User: What is the target, and where does the binder sit?

Expert: It is an MTH865-like family protein. The site combines helical and loop residues, including methionines, prolines and several polar side chains. A 92-residue minibinder meets it mainly with three strands and a loop.

User: The target sequence is: MSDKDDIRQQLHDGFEDADYPVSSPMDLVPALPNGPSTTFESGDVSFTAMELNTQAGGRQEFPYEDVDPLVDDVMAGLDDEGYFD

The starting binder is: DKEVTYKGLRIRIRAGRPKNKGAPNPYAYALDFTDKKGKHIVLLADSPKPLSTKEAIEKMVREQRFLFDRVIKESGFSEKELLRLLDELANQ

Computed backbone of the complex, before any changes:
Amino acid sequence: MSDKDDIRQQLHDGFEDADYPVSSPMDLVPALPNGPSTTFESGDVSFTAMELNTQAGGRQEFPYEDVDPLVDDVMAGLDDEGYFD
Amino acid sequence: DKEVTYKGLRIRIRAGRPKNKGAPNPYAYALDFTDKKGKHIVLLADSPKPLSTKEAIEKMVREQRFLFDRVIKESGFSEKELLRLLDELANQ
Repeated sequence: MSDKDDIRQQLHDGFEDADYPVSSPMDLVPALPNGPSTTFESGDVSFTAMELNTQAGGRQEFPYEDVDPLVDDVMAGLDDEGYFD
Repeated sequence: DKEVTYKGLRIRIRAGRPKNKGAPNPYAYALDFTDKKGKHIVLLADSPKPLSTKEAIEKMVREQRFLFDRVIKESGFSEKELLRLLDELANQ
């Protein structure tokens, strides 16, 4: 499993427990094990939910009815910012 | 949630707890700026101790200044006006 695939799975697992539909980034934080300090990491890639929100939120378009389209947009935002280079 | 709306800008603050009961910073806060087109900019904080609304806002703005500057830039409101709105929110 690539680091990119691993990160995608971790984001999916973290956000699948949110109360869908989610209307705001505010709705995602309670789903995370350690809230804003929750860490996603694989190989040399590492970031917190707080860092994700600060650096890579630009592709997200709320509301989301399901976890998969949310995670797709999160992954696109991380990719834009070079997290998988 | 506490909320202020002014000239199409919606500002909300929410407190919550993470899923893990043993989290070292169990008091989580989110400050959401939503423009009239529905675009969100959200500031986050967590804390080992409960914070007042005012303390949480101050922590988020201080620690995520880049995001607050983006709110200033994208909303077109001055920093002074935004801080007045945040003070109004804190005093609810």

How firm is the evidence?

Expert: All structures and outcomes here are computed predictions, untested by experiment.

User: The first round puts phenylalanine in place of the binder's Ala28, which rests on target Pro36, and glycine in place of Ala45, which grazes target Pro36 and Met50. Is this a poorer binder?

Expert: No, it is predicted to be better, and becomes the running best. Phe28 reaches target Val29 and Pro30 as well as Pro36, while Gly45 stays marginal. The ring plausibly covers a nonpolar patch too wide for alanine, though neither mutation is tested alone.

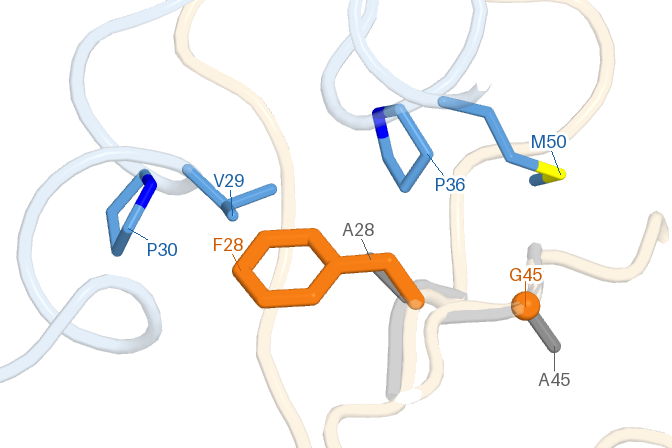
Phenylalanine in place of Ala28 and glycine in place of Ala45 near target Val29, Pro30, Pro36 and Met50, with old side chains gray, new ones orange and target residues blue. Only one of the repeated predictions is pictured each time, with dashes for its possible hydrogen bonds; the text counts only contacts that most of the models share.

User: Any binding penalty from leucine in place of that Phe28, plus serine in place of Leu67, which touches target Thr54?

Expert: Yes, a predicted penalty. Leu28 trades the ring's contacts for target Gly35, and Ser67 only skims Thr54. Both changes shrink nonpolar contact, so either could be responsible.

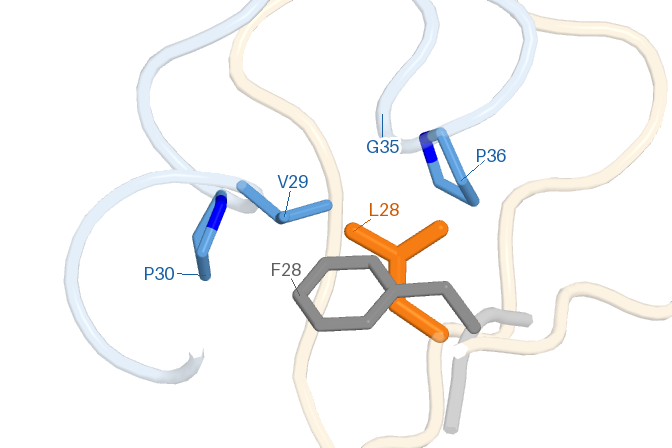
Leucine in place of Phe28, near target Val29, Pro30, Gly35 and Pro36.

User: Binder Asp32, on the third strand, hydrogen-bonds to target Ser24 and lies against Met26. Tell me if methionine in its place compromises binding.

Expert: No, predicted binding is intact, and the running best stands. Met32 touches both residues without the hydrogen bond, which therefore seems dispensable.

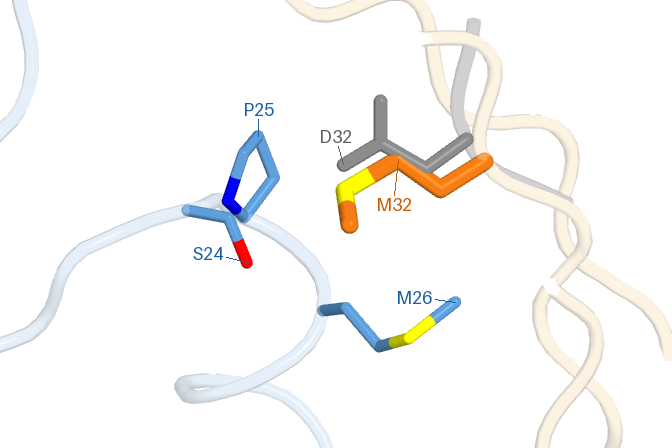
Methionine in place of Asp32, near target Ser24, Pro25 and Met26.

User: Does glutamate in place of the same Asp32 represent an improvement?

Expert: No, predicted binding is neither better nor worse, so aspartate stays. The longer acid keeps both interactions, suggesting some room for extra length.

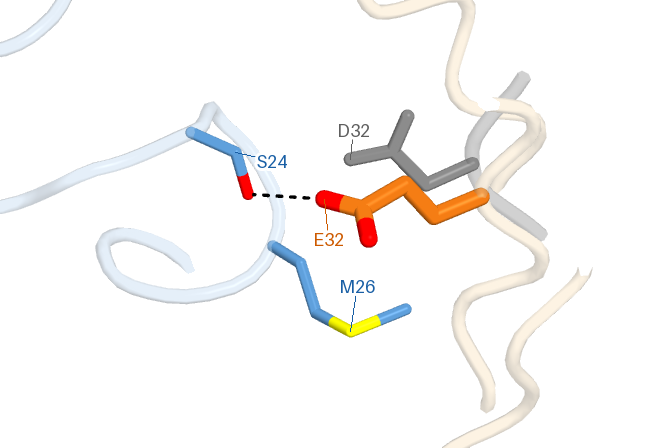
Glutamate in place of Asp32, near target Ser24 and Met26.

User: Arg70, on the binder's second helix, just brushes target Thr54. Does histidine in its place make a poorer binder?

Expert: No, an equivalent one is predicted, and it is not kept. His70 has no stable target contact, but there was probably little to lose.

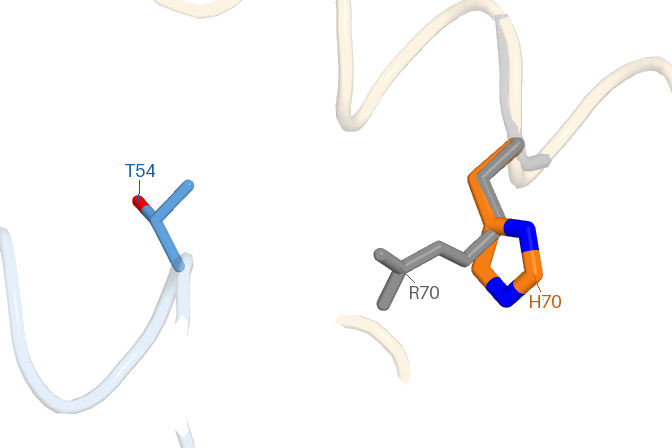
Histidine in place of Arg70, near target Thr54.

User: Binder Ala23 touches target Asn34, while Val42 lies on target Pro25 and bonds through its backbone to Asn53. Any penalty from serine in place of Ala23 and isoleucine in place of Val42?

Expert: Yes, the prediction is weaker binding. Ser23 hydrogen-bonds to Asn34, and Ile42 keeps valine's contacts. Binder Lys19 loses backbone bonds to target Pro30 and Leu32, but it also does so in neutral rounds, so the contacts leave this unexplained.

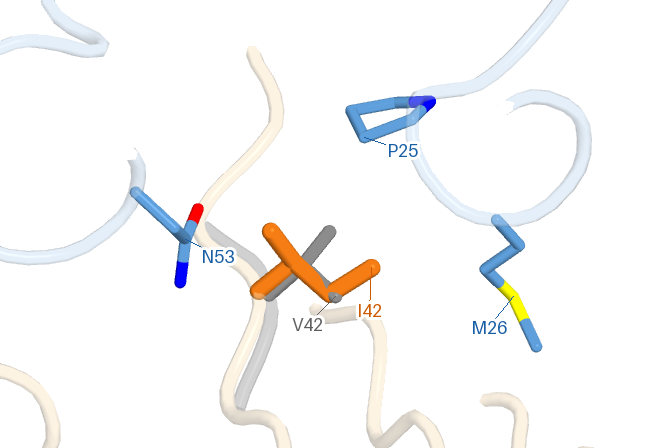
Isoleucine in place of Val42, near target Pro25, Met26 and Asn53.

User: Leu44, on the binder's fourth strand, nestles against target Pro36, Met50 and Asn53. Tell me if proline in its place compromises binding.

Expert: Yes, severely, according to the prediction. Pro44 retains only Pro36. It probably falls short of the target helix, and its missing backbone NH may also disturb the strand.

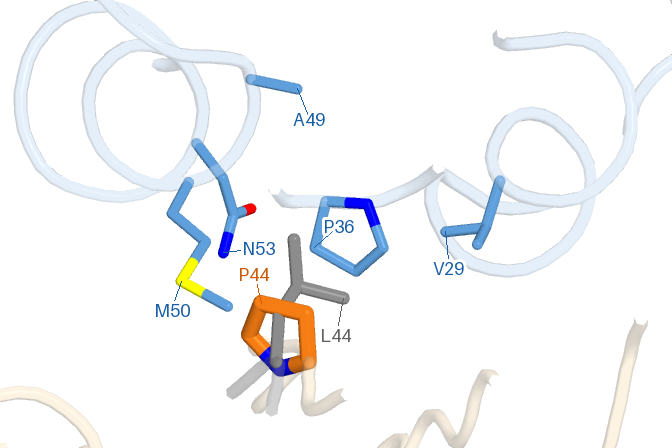
Proline in place of Leu44, near target Val29, Pro36, Ala49, Met50 and Asn53.

User: Binder loop residue Gln64 lightly touches target Met50, Asn53 and Thr54. Is leucine in its place an improvement?

Expert: No, predicted binding is about level, so glutamine stays. Leu64 merely grazes Thr54, apparently burying too little to matter.

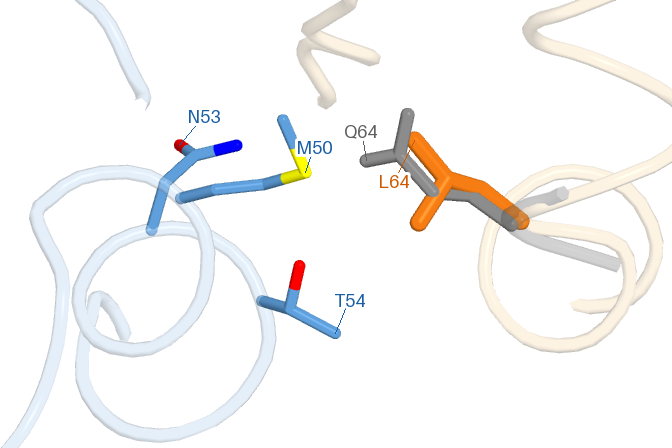
Leucine in place of Gln64, near target Met50, Asn53 and Thr54.

User: Binder Arg12 leans on target Met26, and Leu67 on target Thr54. Do glutamine in place of Arg12 and arginine in place of Leu67 make a poorer binder?

Expert: Yes, a far poorer one in the prediction. Both keep their partners, although binder His40 loses target Pro25. Removing a positive charge near target Asp27 may hurt, as may crowding Thr54 with a charged group; the two cannot be separated.

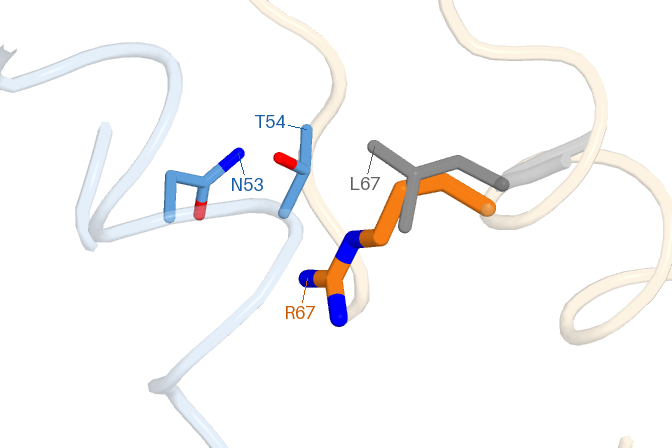
Arginine in place of Leu67, near target Asn53 and Thr54.

User: Binder Asn20 rests on target Pro33, bonds to its backbone and hydrogen-bonds to Asn34; Phe66 skims target Thr54. Any penalty from valine in place of Asn20 and serine in place of Phe66?

Expert: Yes, a penalty is predicted. Val20 touches Pro33 but makes neither bond, binder Lys19 loses its salt bridge to target Asp17, and Ser66 remains peripheral. A loosened binder loop is the likely cause, though Ser66 may contribute.

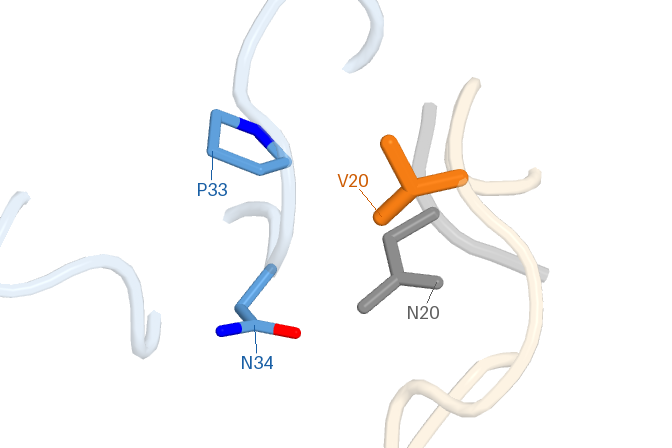
Valine in place of Asn20, near target Pro33 and Asn34.

User: Arg14, on the binder's second strand, contacts target Met26 and forms a salt bridge with Asp27. Tell me if methionine in its place compromises binding.

Expert: It doesn't; it strengthens predicted binding, giving a new running best. Met14 lies against target Met26 and Pro30, while binder Arg12 takes over the salt bridge. The binder seems to gain nonpolar packing without leaving Asp27 unpaired. Its Lys19 also shifts its hydrogen bonds to the backbone of target Ala31 and Pro33.

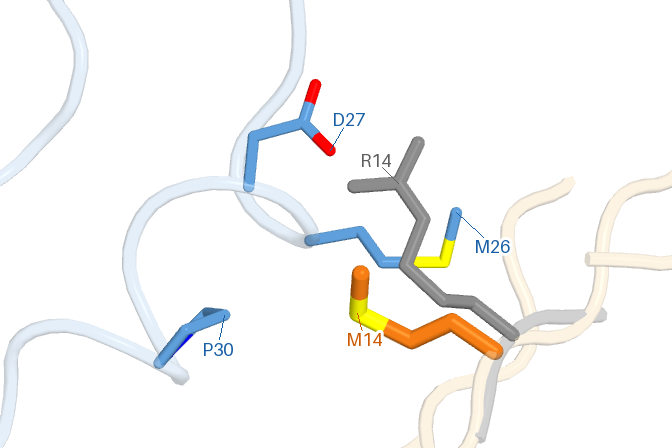
Methionine in place of Arg14, near target Met26, Asp27 and Pro30.

User: Is there an improvement from histidine in place of that Met14, with phenylalanine in place of Asn20, which bonds to target Pro33 and Asn34?

Expert: No, a large predicted regression. His14 misses Pro30, and Phe20 touches Pro33 without either bond. The Arg12 salt bridge and Lys19's bonds to the target backbone also go. Both the nonpolar packing and the loop pairing probably suffer.

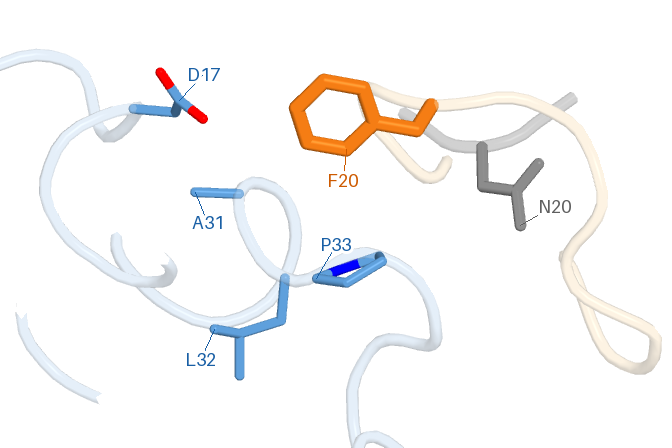
Phenylalanine in place of Asn20, with the old binder laid onto the new pose, near target Asp17, Ala31, Leu32 and Pro33.

User: Binder Arg12 now contacts target Met26 and Asp27, while Leu67 only brushes target Asn53 and Thr54. Do methionine in place of Arg12 and phenylalanine in place of Leu67 make a poorer binder?

Expert: Yes, it is predicted to be much poorer. Met12 keeps Met26 but cannot form the salt bridge, and Phe67 presses on Asn53 and Thr54. The lost charge, the added bulk or both could be responsible.

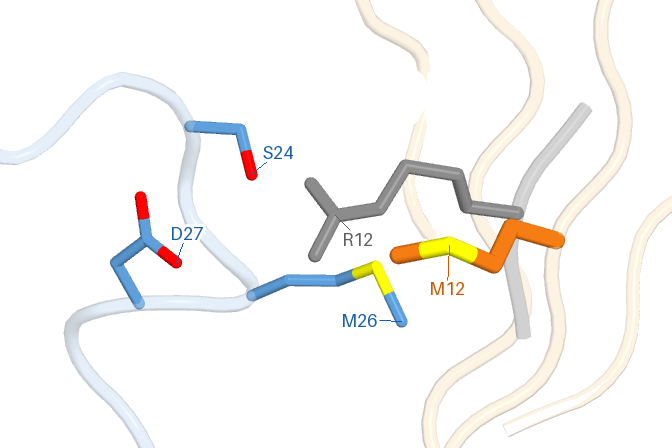
Methionine in place of Arg12, near target Ser24, Met26 and Asp27.

User: Any penalty from leucine in place of that same Arg12, with serine in place of binder Asn25, which grazes target Ser37?

Expert: Yes, predicted binding drops. Leu12 keeps only Met26, Ser25 has no lasting contact, and binder Met14, His40 and Val42 lose some packing. Every variant lacking Arg12 fares worse, suggesting its charge suits this spot, although each carries a second mutation.

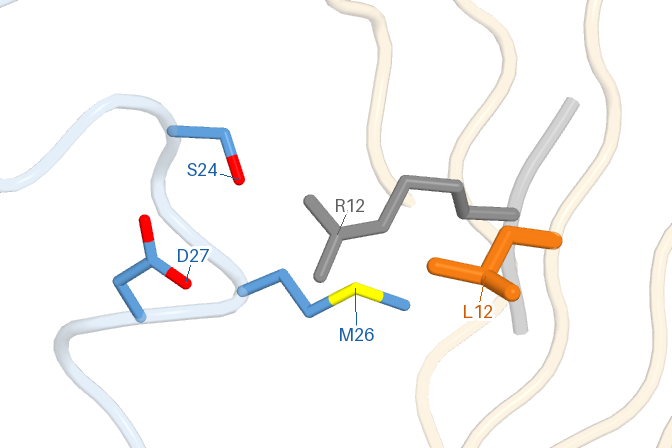
Leucine in place of Arg12, near target Ser24, Met26 and Asp27.

User: Binder Gln64 and Phe66 both skim target Thr54, and Gln64 also Asn53. Tell me if phenylalanine in place of Gln64 and asparagine in place of Phe66 compromise binding.

Expert: No, predicted binding holds, and the running best is unchanged. Phe64 settles on target Met50 and Thr54, while Asn66 loses contact. Either this rim matters little or the effects cancel.

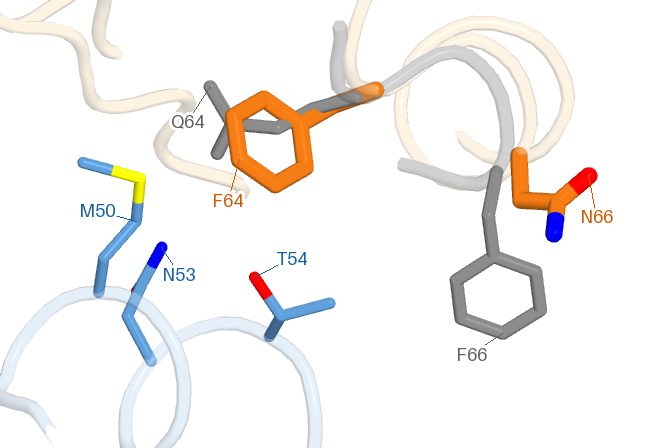
Phenylalanine in place of Gln64 and asparagine in place of Phe66, near target Met50, Asn53 and Thr54.

User: Binder Val42 now touches target Pro25 and Met26 and bonds to Asn53; Arg70 brushes target Thr54. Are methionine in place of Val42 and histidine in place of Arg70 an improvement?

Expert: No, the prediction is a tie, and neither is kept. Met42 preserves valine's contacts, and His70 again makes none consistently. Binder Arg12 loses its salt bridge without evident cost, so that bond alone may not explain arginine's value.

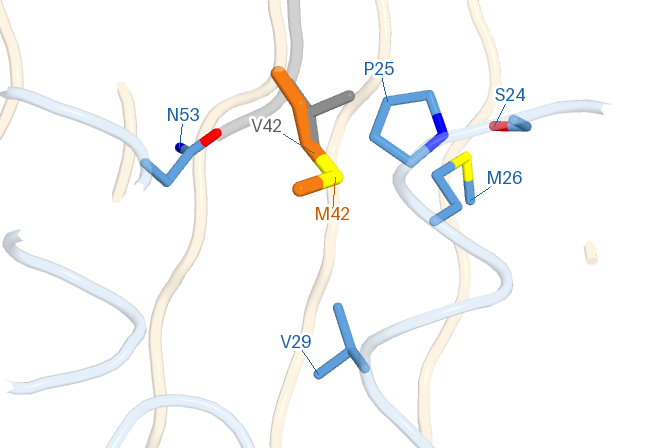
Methionine in place of Val42, near target Ser24, Pro25, Met26, Val29 and Asn53.

User: Binder Lys19 pairs with target Asp17, touches Ala31, and bonds to the backbone of Ala31 and Pro33. Does leucine in its place make a poorer binder?

Expert: No, the two are predicted to be equivalent, and lysine stays. Leu19 keeps the Ala31 packing and the backbone bond to Pro33. The lost salt bridge may be worth little because water competes for it.

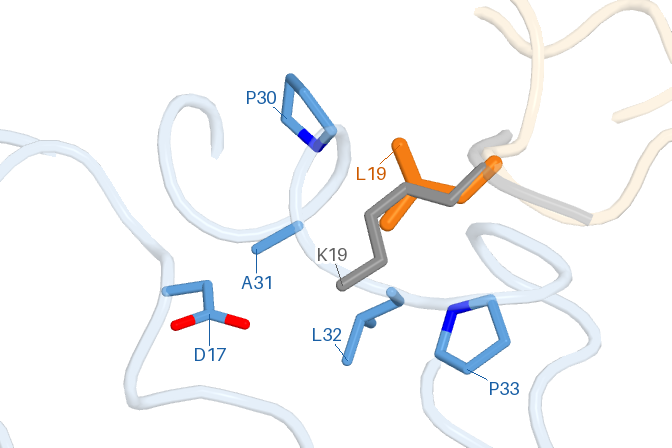
Leucine in place of Lys19, near target Asp17, Pro30, Ala31, Leu32 and Pro33.

User: Binder Leu44 meets target Pro36, Met50 and Asn53, and Leu67 skims target Asn53 and Thr54. Any penalty from alanine in place of Leu44 and phenylalanine in place of Leu67?

Expert: Yes, a heavy predicted penalty. Like proline, Ala44 reaches only Pro36, suggesting that leucine's reach matters. Phe67 again presses on Asn53 and Thr54 and may share the blame.

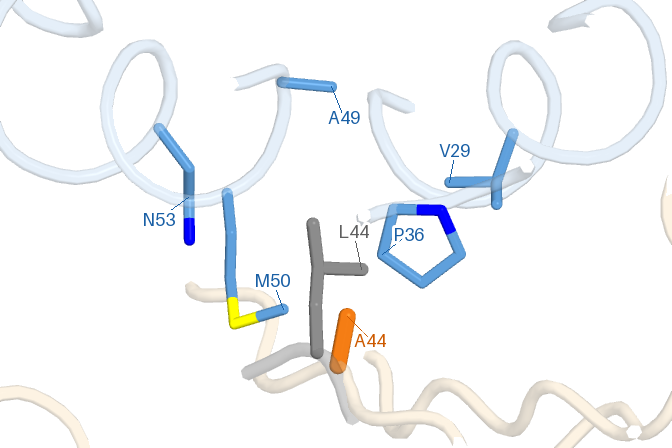
Alanine in place of Leu44, near target Val29, Pro36, Ala49, Met50 and Asn53.

User: Binder Asp32 bonds to target Ser24, Val42 bonds to target Asn53 and touches Pro25, and both flank target Met26. Tell me if tyrosine in place of Asp32 and threonine in place of Val42 compromise binding.

Expert: Yes, predicted binding is badly compromised. Tyr32 touches Ser24 and Met26 without the hydrogen bond, Thr42 loses Met26, and binder Arg12 and Met14 lose target Asp27 and Pro30, respectively. Since Met32 also lacks that bond without harm, tyrosine's bulk or threonine's polarity is the likelier cause.

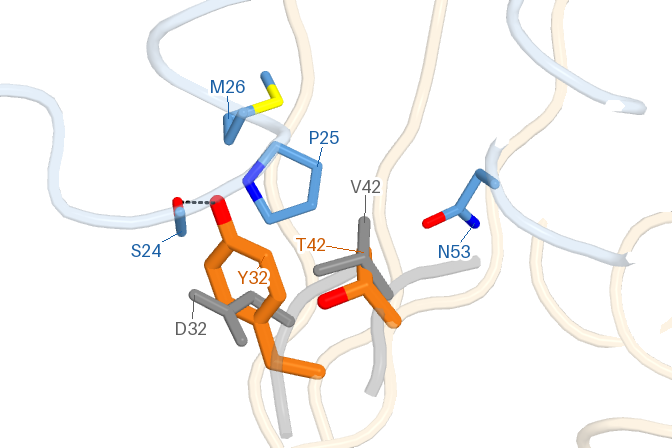
Threonine in place of Val42 and tyrosine in place of Asp32, near target Ser24, Pro25, Met26 and Asn53.

User: Which design comes out best overall?

Expert: The one with methionine in place of Arg14, phenylalanine in place of Ala28 and glycine in place of Ala45. It is predicted to bind far better than the start, with a confidently modelled interface.

Its sequence is: DKEVTYKGLRIRIMAGRPKNKGAPNPYFYALDFTDKKGKHIVLLGDSPKPLSTKEAIEKMVREQRFLFDRVIKESGFSEKELLRLLDELANQ

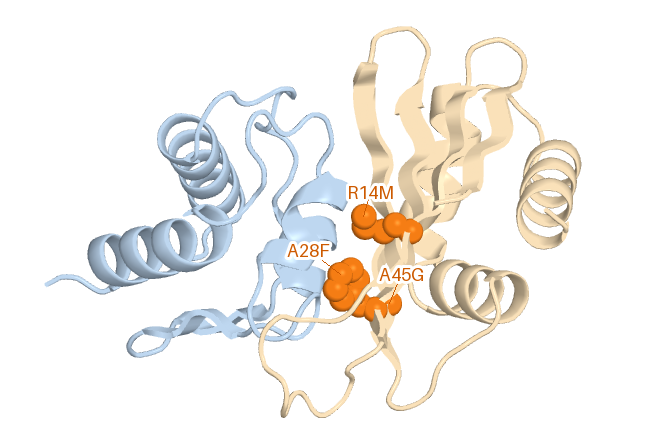
The final complex, with the target pale blue, the binder pale orange and side chains that differ from the start as orange spheres.

User: What does this target want from a binder?

Expert: The predictions favor nonpolar coverage at the centre: binder Met14 on target Met26 and Pro30, Phe28 across Val29, Pro30 and Pro36, and Leu44 reaching Met50 and Asn53. Binder position 42, on target Pro25, accepts valine or methionine, whereas variants carrying isoleucine or threonine fare worse.

Around that centre they favor binder Arg12 near target Asp27, and Asn20 bonding to target Pro33 and Asn34, though both inferences rest on paired mutations. Binder positions 19, 64 and 70 tolerate the changes tried, and position 32 accepts an acid or methionine.

They argue most clearly against shortening Leu44. More tentatively, avoid shrinking Phe28, removing Arg12's charge, making position 20 nonpolar, putting a large ring at 32 or replacing Leu67.